# A nanobody against REP-associated tyrosine transposase

The target is the REP-associated tyrosine transposase from Prosthecobacter: MIDLPVDSKYPIMPNDDLPNRQRLHHDVPHWVEGGSFFFVTVNCAERGREQLTQPTVSSALLESARFYDDQHKWHITLLLLMPDHLHVILSFPRGAVMADLFRSWKRYTARQLGVVWQDGFFDHRLRNDQEEKAKHHYIRNNPVRQQLCANPEDWPHQMHWTSQGLVIGPW

The starting nanobody, numbered sequentially along its chain, is: QVQLQESGGGLVQAGGSLRLSCAASGSIAGFFHLGWYRQAPGKQRELVAVIIRTSPIYADSVKGRFTISRDNAKNTVYLQMDSLRPEDTAVYYCNAVKPGFFFVAYWGQGTQVTVSS

A model of the two together, with the target as the first chain:
């Protein structure tokens, strides 16, 4: 009996079972491990102090994260810098070790840009398109919720994936 | 294993120009971070300009006055400094970082820039 009602016990909204159509909204390069996206948060050691959104630091953080994407170390769909933390939605190629990649990038940014990070990071695997959409919305609206700008489109300290690749800056 | 040597520093009057050069002993084509830092007496070293990938990024204090560039064929990084001010007086250091499991950073010995009033 393959009846594992576990699948039916999870909240499945109408149209949740259209994964192929929703996956087209998450078109990823062929070198990425299929289907798995992660929501990751990396905090500065001193919370409440502006580090990441100072213009020179912000630009260098975004460009270096894009460099890792160009080198196929990770695939970013959204990265947003808050003054004392960042959020990113990304996926990884087969065999990549998330902790090693973030350790490498955090070390580079600490030594070359002076960022002081908290040890470690928070990660959460996004299981379906609904979770991805919810986290995308959460990230984009974070500066508005913190009263740092009036509209999500106005926040300059971010980058997002387009058909032309990662684009840095406001939407 | 790569050695960086700066040149082009010196004494210049305010409003003048200098061009710093950083010659590398090996290929710089594989470096994703090529930059210039400076340290004034009694202050911490600060980033002046960096090329990450292909994008130049400047400290606010030098935007519009300084231009960073690279010449991979000559394995050299340049900093063109125009409209110099006394507060630009510092030792300028060339820096290069290449990717790897642990990134590797190389630093030059520094070149003095002194801007007189």
């Amino acid at each position: 009996m393959i009846d594992l009602p576990v699948d039916s016990k999870y909240p499945i909204m109408p149209n949740d079972d259209l994964p192929n159509r929703q996956r087209l909204h998450h078109d990823v390069p062929h070198w990425v491990e299929g289907g798995s996206f992660f929501f990751v948060t990396v905090n500065c050691a001193e919370r409440g102090r502006e580090q990441l959104t100072q213009p020179t630091v912000s630009s260098a953080l975004l460009e270096s994260a894009r460099f890792y994407d160009d080198q196929h170390k990770w695939h970013i769909t959204l990265l947003l810098l808050m003054p004392d933390h960042l959020h990113v939605i990304l996926s990884f190629p087969r065999g990549a070790v998330m902790a090693d990649l973030f350790r490498s990038w955090k070390r580079y940014t600490a030594r070359q840009l002076g960022v002081v990070w908290q040890d470690g990071f928070f990660d959460h695997r996004l299981r379906n398109d609904q979770e991805e959409k919810a986290k995308h919305h959460y990230i984009r609206n974070n500066p508005v919720r913190q009263q740092l700008c009036a509209n999500p489109e106005d926040w300059p300290h971010q980058m997002h994936w387009t058909s032309q690749g990662l684009v840095i800056g406001p939407w | 294993q790569v050695q960086l040597q700066e040149s082009g520093g010196g004494l210049v009057q305010a409003g003048g120009s200098l061009r710093l050069s950083c010659a590398a002993s090996g290929s710089i084509a594989g470096f994703f971070h090529l930059g210039w830092y400076r340290q004034a007496p009694g202050k911490q070293r600060e980033l002046v300009a960096v090329i990450i990938r292909t994008s130049p990024i400047y400290a606010d204090s030098v935007k519009g006055r300084f231009t960073i560039s690279r010449d991979n064929a000559k394995n050299t990084v340049y900093l063109q400094m125009d409209s110099l001010r006394p507060e630009d007086t510092a030792v300028y250091y060339c820096n290069a970082v290449k990717p790897g499991f642990f990134f590797v950073a190389y630093w030059g010995q520094g070149t003095q820039v002194t801007v007189s009033s």

All structures and outcomes here are computed predictions that no experiment has checked.

## CDR3 and the target's aromatic residues

The first trial swaps binder Phe103, which rests on target Tyr108, for tryptophan. F103W is predicted to weaken binding greatly relative to the starting design, which remains the template. The larger ring adds target Phe67, Tyr68 and Ser104, with a hydrogen bond to Tyr68. Across the interface, however, binder Ser55 loses target Glu63 and binder Ile57 loses target Ala60. Making room for tryptophan probably shifts the whole nanobody.

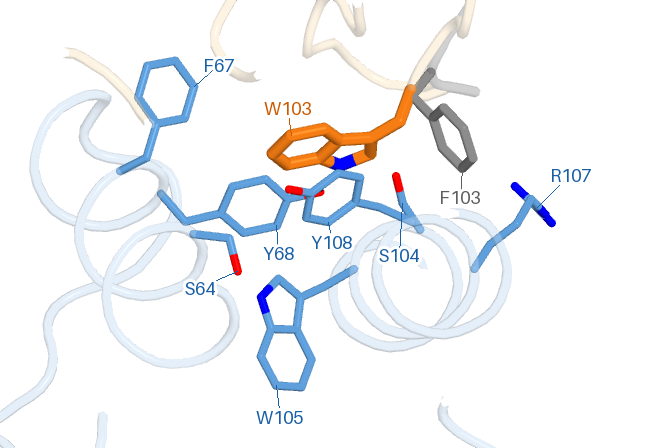
F103W, with the old side chain gray, the new one orange and target residues, including Phe67, Tyr68 and Tyr108, blue. Here and below, any dashes link polar atoms that lie close in one sampled model; the text follows the consensus of the predictions, so the two can differ.

Binder Pro99, also in CDR3, touches target Phe67. When the P99Y variant is modelled, the result is a gain in binding over the template. Tyrosine keeps that contact and extends to target Tyr68 and Lys73, probably covering surface that proline cannot reach. P99Y joins the template.

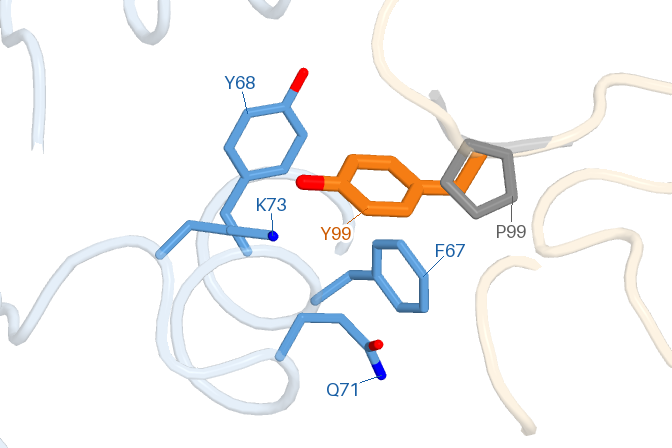
P99Y beside target Phe67, Tyr68 and Lys73.

## CDR2 and the CDR3 loop

Binder Ile57 in CDR2 lies along a target helix, against Thr56, Ser59, Ala60 and Glu63. The predicted effect of I57N on affinity is strongly detrimental. Asparagine hydrogen-bonds to target Ser59 but gives up Ala60 and Glu63, and the binder's Ser55 and His33 lose contacts too. A polar bond seems a poor exchange for nonpolar coverage of this helix.

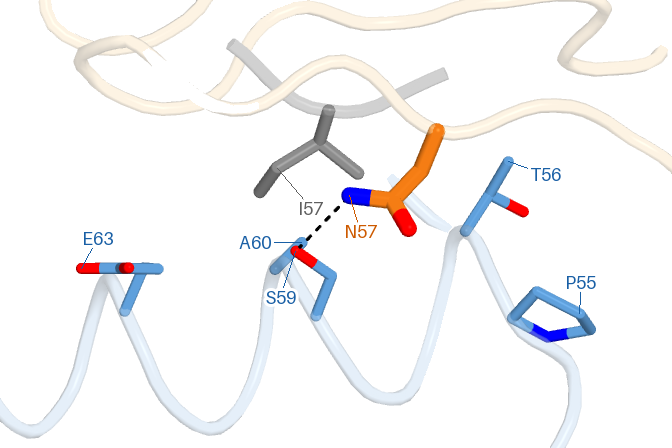
I57N beside target Thr56, Ser59, Ala60 and Glu63.

Y99F removes the hydroxyl from binder Tyr99, which meets target Phe67, Tyr68 and Lys73. The swap has no appreciable effect on predicted binding. Phenylalanine holds the same partners and adds target Gln71, suggesting that the ring does the work. The template keeps tyrosine.

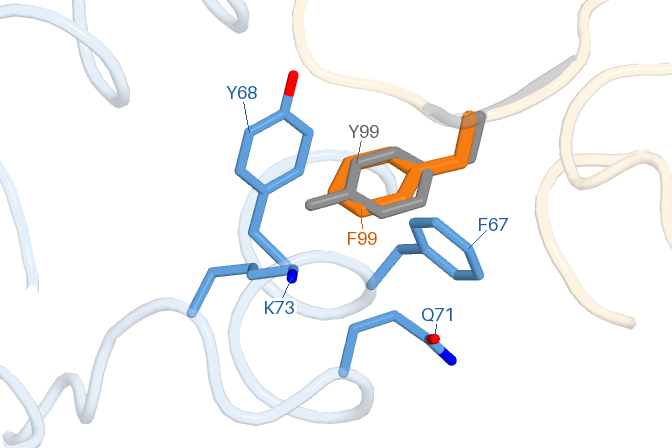
Y99F beside target Phe67, Tyr68, Gln71 and Lys73.

Binder Ile52 in CDR2 sits against target Ala60 and Glu63. For the I52N variant, the computed result is a large loss of binding relative to the template. The variant cannot be placed reliably on the target, so its contacts are unknown. Burying an amide against alanine's methyl group would plausibly be costly.

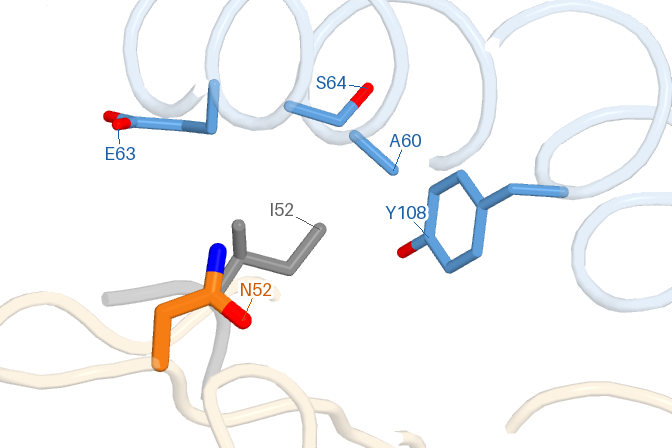
I52N laid onto the template's pose, near target Ala60, Glu63 and Ser64.

I57V shortens by one carbon the binder side chain that spans target Thr56 to Glu63. Its expected effect on affinity is severely detrimental. Valine keeps target Thr56, Ser59 and Ala60 but misses Glu63, which also loses its salt bridge with binder Arg53. Since valine is nonpolar too, reach appears to matter as well as chemistry.

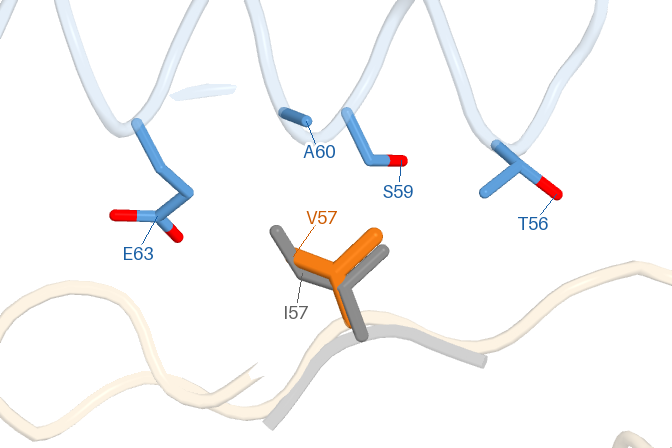
I57V beside target Thr56, Ser59, Ala60 and Glu63.

Binder Gly100 in CDR3 only grazes target Ser104. G100T is predicted to leave binding essentially unchanged. Threonine brushes target Lys73 instead, so this position probably lies too far out to contribute much. The template keeps glycine.

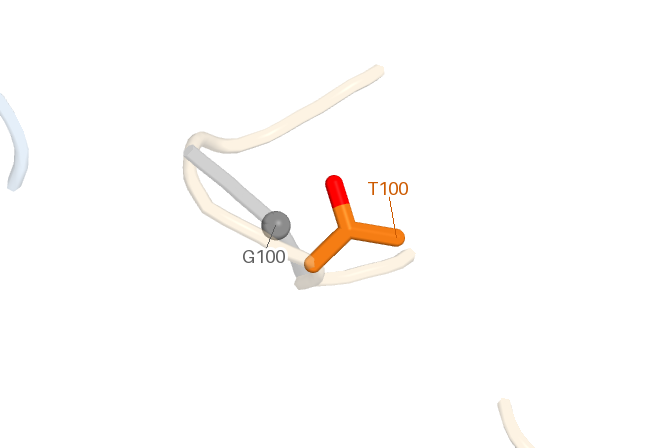
G100T, with no target residue close enough to be drawn.

The next trial puts threonine in place of binder Ile57, the contact for target Thr56, Ser59, Ala60 and Glu63. Modelled binding of the I57T variant shows a large loss against the template. Threonine touches only target Pro55 and Thr56, and binder Ser55 loses its hydrogen bond to target Glu63. Asparagine, valine and threonine all fall short of Glu63, suggesting that isoleucine's length and shape help seat CDR2.

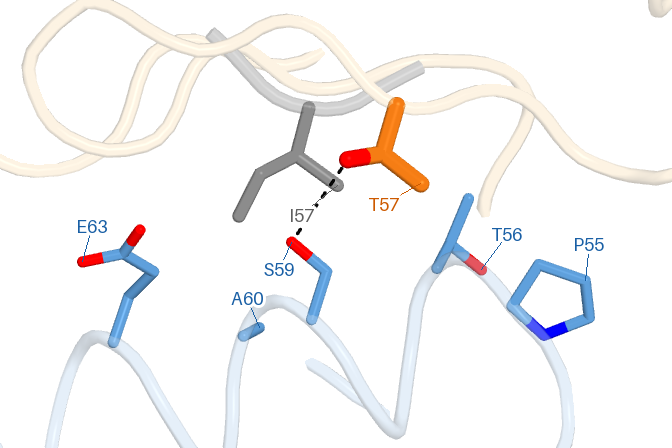
I57T beside target Pro55, Thr56, Ser59, Ala60 and Glu63.

Binder Ala59, at the end of CDR2, makes only glancing contact with target Thr56. The predicted effect of A59Y on affinity is detrimental. Tyrosine likewise just skims that residue, and the contacts do not explain the loss.

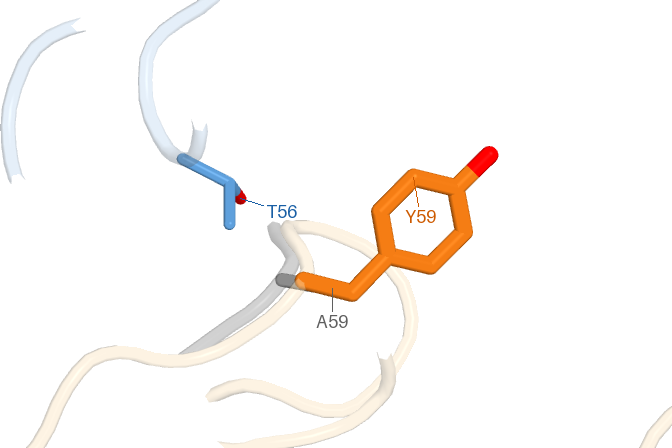
A59Y beside target Thr56.

## The core and rim of the interface

Binder Phe32 in CDR1 nestles against target Phe67 and Tyr108. F32T is expected to weaken binding sharply. No dependable binding arrangement emerges, probably because a small polar side chain cannot replace a ring between two aromatic neighbors.

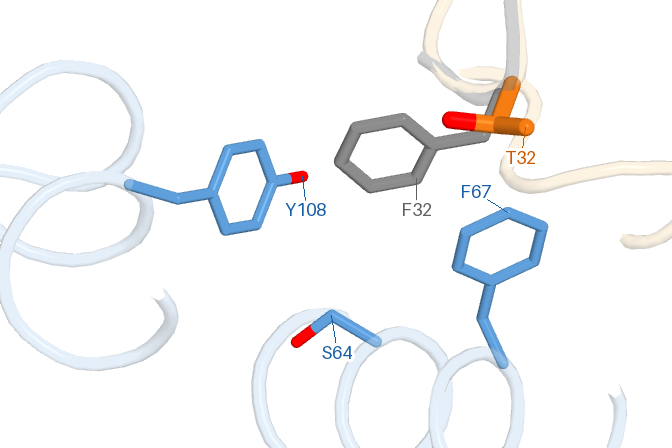
F32T laid onto the template's pose, near target Ser64, Phe67 and Tyr108.

I52R brings a long, charged side chain to the place where binder Ile52 meets target Ala60 and Glu63. The prediction for this variant is a large loss of binding relative to the template. As with asparagine, the model finds no convincing way to dock it. Although a target glutamate is close by, the site seems to call for compact nonpolar packing.

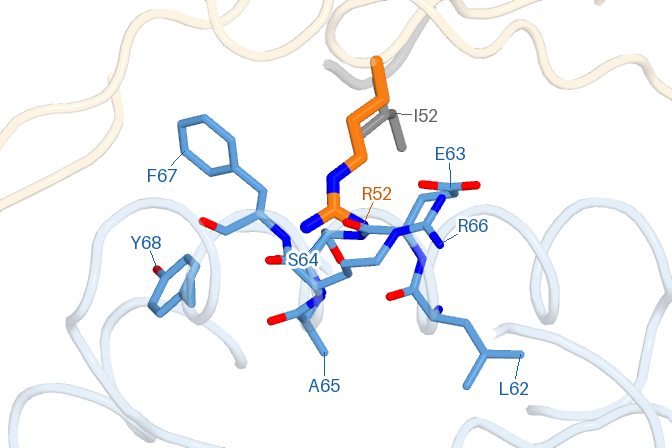
I52R laid onto the template's pose, near target Glu63, Ser64, Arg66 and Phe67.

Binder Ala105 in CDR3 lightly brushes target Gln112. For A105S, no real effect on affinity is expected. Serine gains a hydrogen bond to that glutamine, while binder Arg53 loses its salt bridge to target Glu63. The two changes may offset each other, or neither may be worth much. Alanine stays in the template.

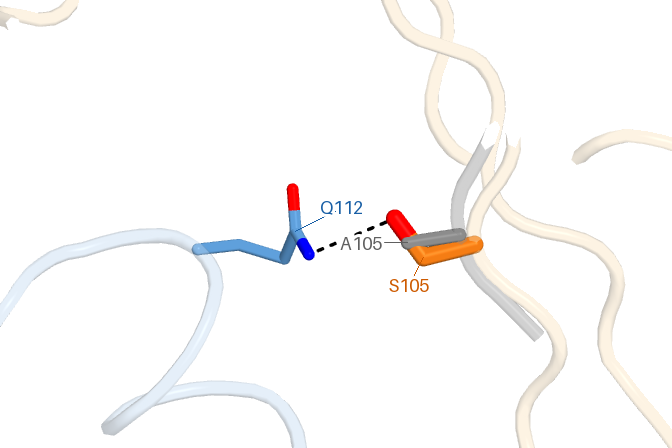
A105S beside target Gln112.

Binder Phe102 in CDR3 has only marginal contact with target Arg107. F102V makes little difference to predicted binding. Valine has no lasting contact with the target, and the bridge from binder Arg53 to target Glu63 again disappears. Neither the ring nor that bridge seems essential, though the template keeps Phe102.

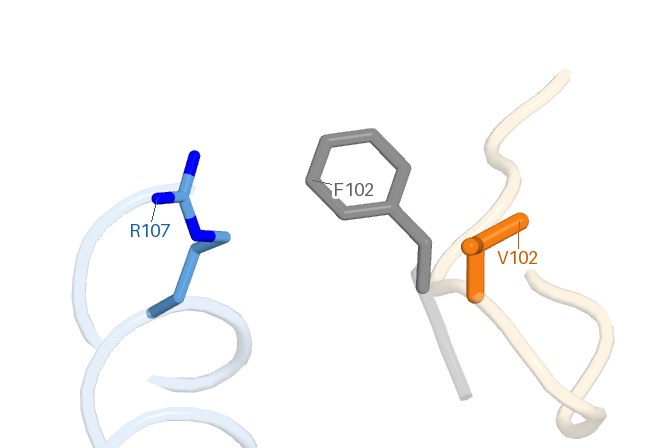
F102V beside target Arg107.

F32S replaces the binder ring lying against target Phe67 and Tyr108 with serine. The computed result is a steep loss of binding relative to the template. Like the threonine variant, it has no trustworthy placement on the target. Together they suggest that this patch needs a large nonpolar partner.

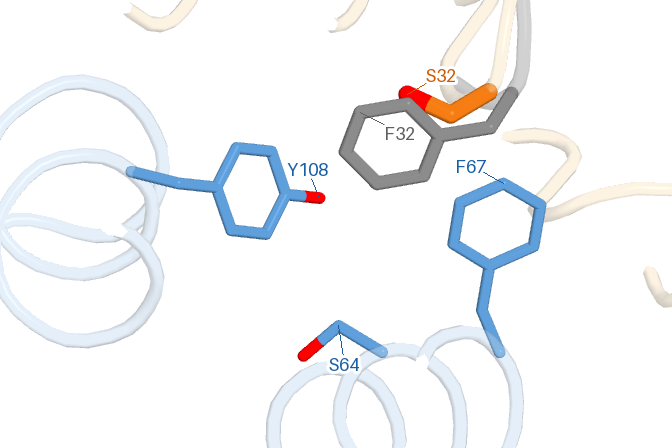
F32S laid onto the template's pose, near target Ser64, Phe67 and Tyr108.

## Around target Gln112 and Arg66

Binder His33 in CDR1 hydrogen-bonds to target Tyr108 and leans against both it and Gln112. The predicted effect of H33M on affinity is strongly detrimental. The model leaves the variant's position uncertain. Methionine is flexible and a poor hydrogen-bonding partner, so the loss of the flat ring, the bond or both may be responsible.

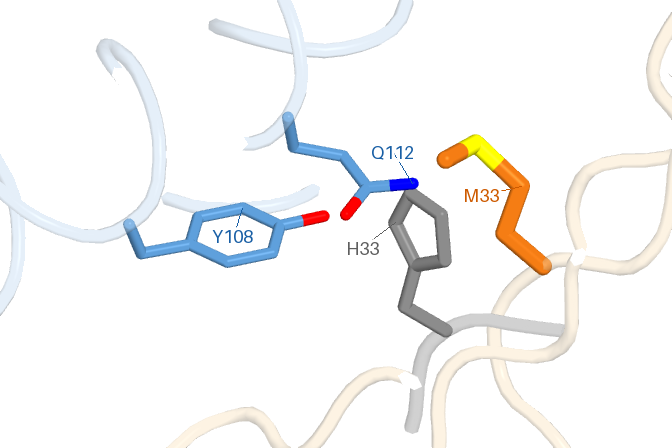
H33M beside target Tyr108 and Gln112.

Binder Asn95, at the base of CDR3, forms a hydrogen bond with target Gln112. N95E is predicted to weaken binding severely. No reliable complex results. Glutamate is longer, is charged and cannot donate a hydrogen bond, any of which could upset the pairing with glutamine.

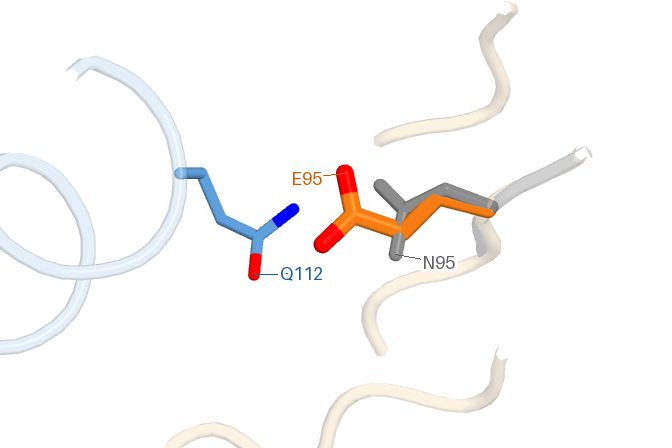
N95E laid onto the template's pose, near target Gln112.

Binder Arg53 in CDR2 forms salt bridges with target Glu63 and Asp70 and lies against Phe67, but it also presses close to the target's positively charged Arg66. When the R53S variant is modelled, the result is a gain in binding over the template. Serine just grazes target Phe67, and binder Ile52 now also reaches target Ser64. Relief from charge repulsion or crowding may outweigh the lost salt bridges, which often contribute little when exposed to water. R53S joins the template.

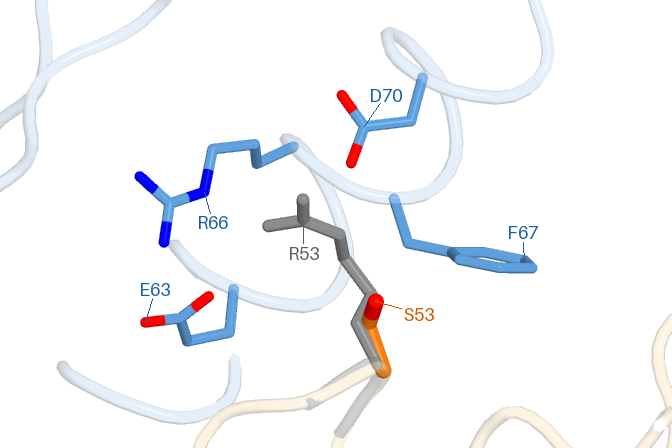
R53S beside target Glu63, Arg66, Phe67 and Asp70.

Binder Val97 in CDR3 fits against target Tyr108 and Gln112. The expected effect of V97T on affinity is detrimental. Threonine stays on Tyr108 but trades its packing against Gln112 for a hydrogen bond. The two side chains are nearly the same shape, so the likely cost is putting a hydroxyl where a methyl fits better. The template keeps valine.

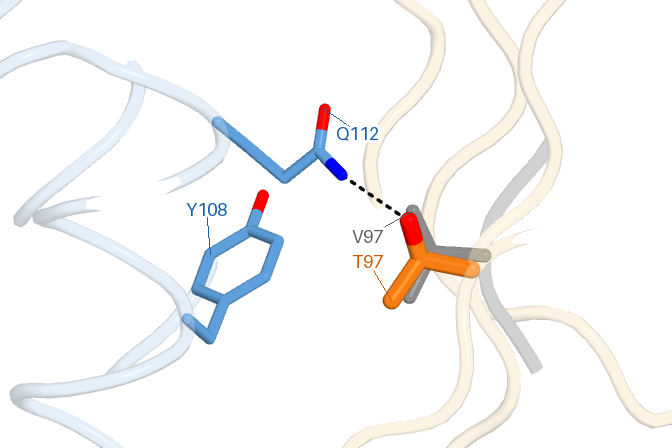
V97T beside target Tyr108 and Gln112.

## What this target wants from a binder

The best design carries P99Y and R53S and is predicted to bind better than the starting nanobody, with a confidently modelled interface: QVQLQESGGGLVQAGGSLRLSCAASGSIAGFFHLGWYRQAPGKQRELVAVIISTSPIYADSVKGRFTISRDNAKNTVYLQMDSLRPEDTAVYYCNAVKYGFFFVAYWGQGTQVTVSS

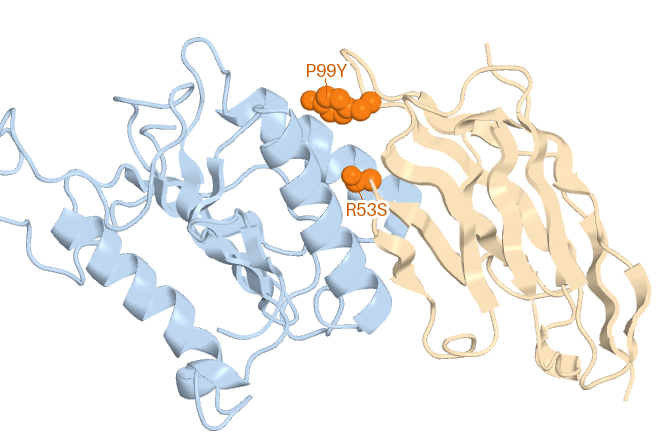
The whole final complex, with the target pale blue, the binder pale orange and the side chains changed by P99Y and R53S as orange spheres.

The predictions favor aromatic coverage of target Phe67, Tyr68 and Tyr108. That means phenylalanine at binder position 32, tyrosine or phenylalanine at 99, and phenylalanine rather than the bulkier tryptophan at 103. Along the target helix from Thr56 to Ser64, they favor isoleucine at binder positions 52 and 57, with serine preferred to arginine at 53, next to target Arg66.

Around target Tyr108 and Gln112, the predictions favor keeping the binder's hydrogen-bonding His33 and Asn95 and its nonpolar Val97. Binder Tyr37, Ser55 and Tyr58 also form modelled hydrogen bonds, to target Gln112, Glu63 and Thr56 respectively, but no trial changes them. Binder positions 100, 102 and 105 tolerate the swaps tried, whereas tyrosine at 59 is disfavored.

Above all, the predictions argue against shortening the binder's central nonpolar side chains or making them polar, even when the swap offers a new hydrogen bond.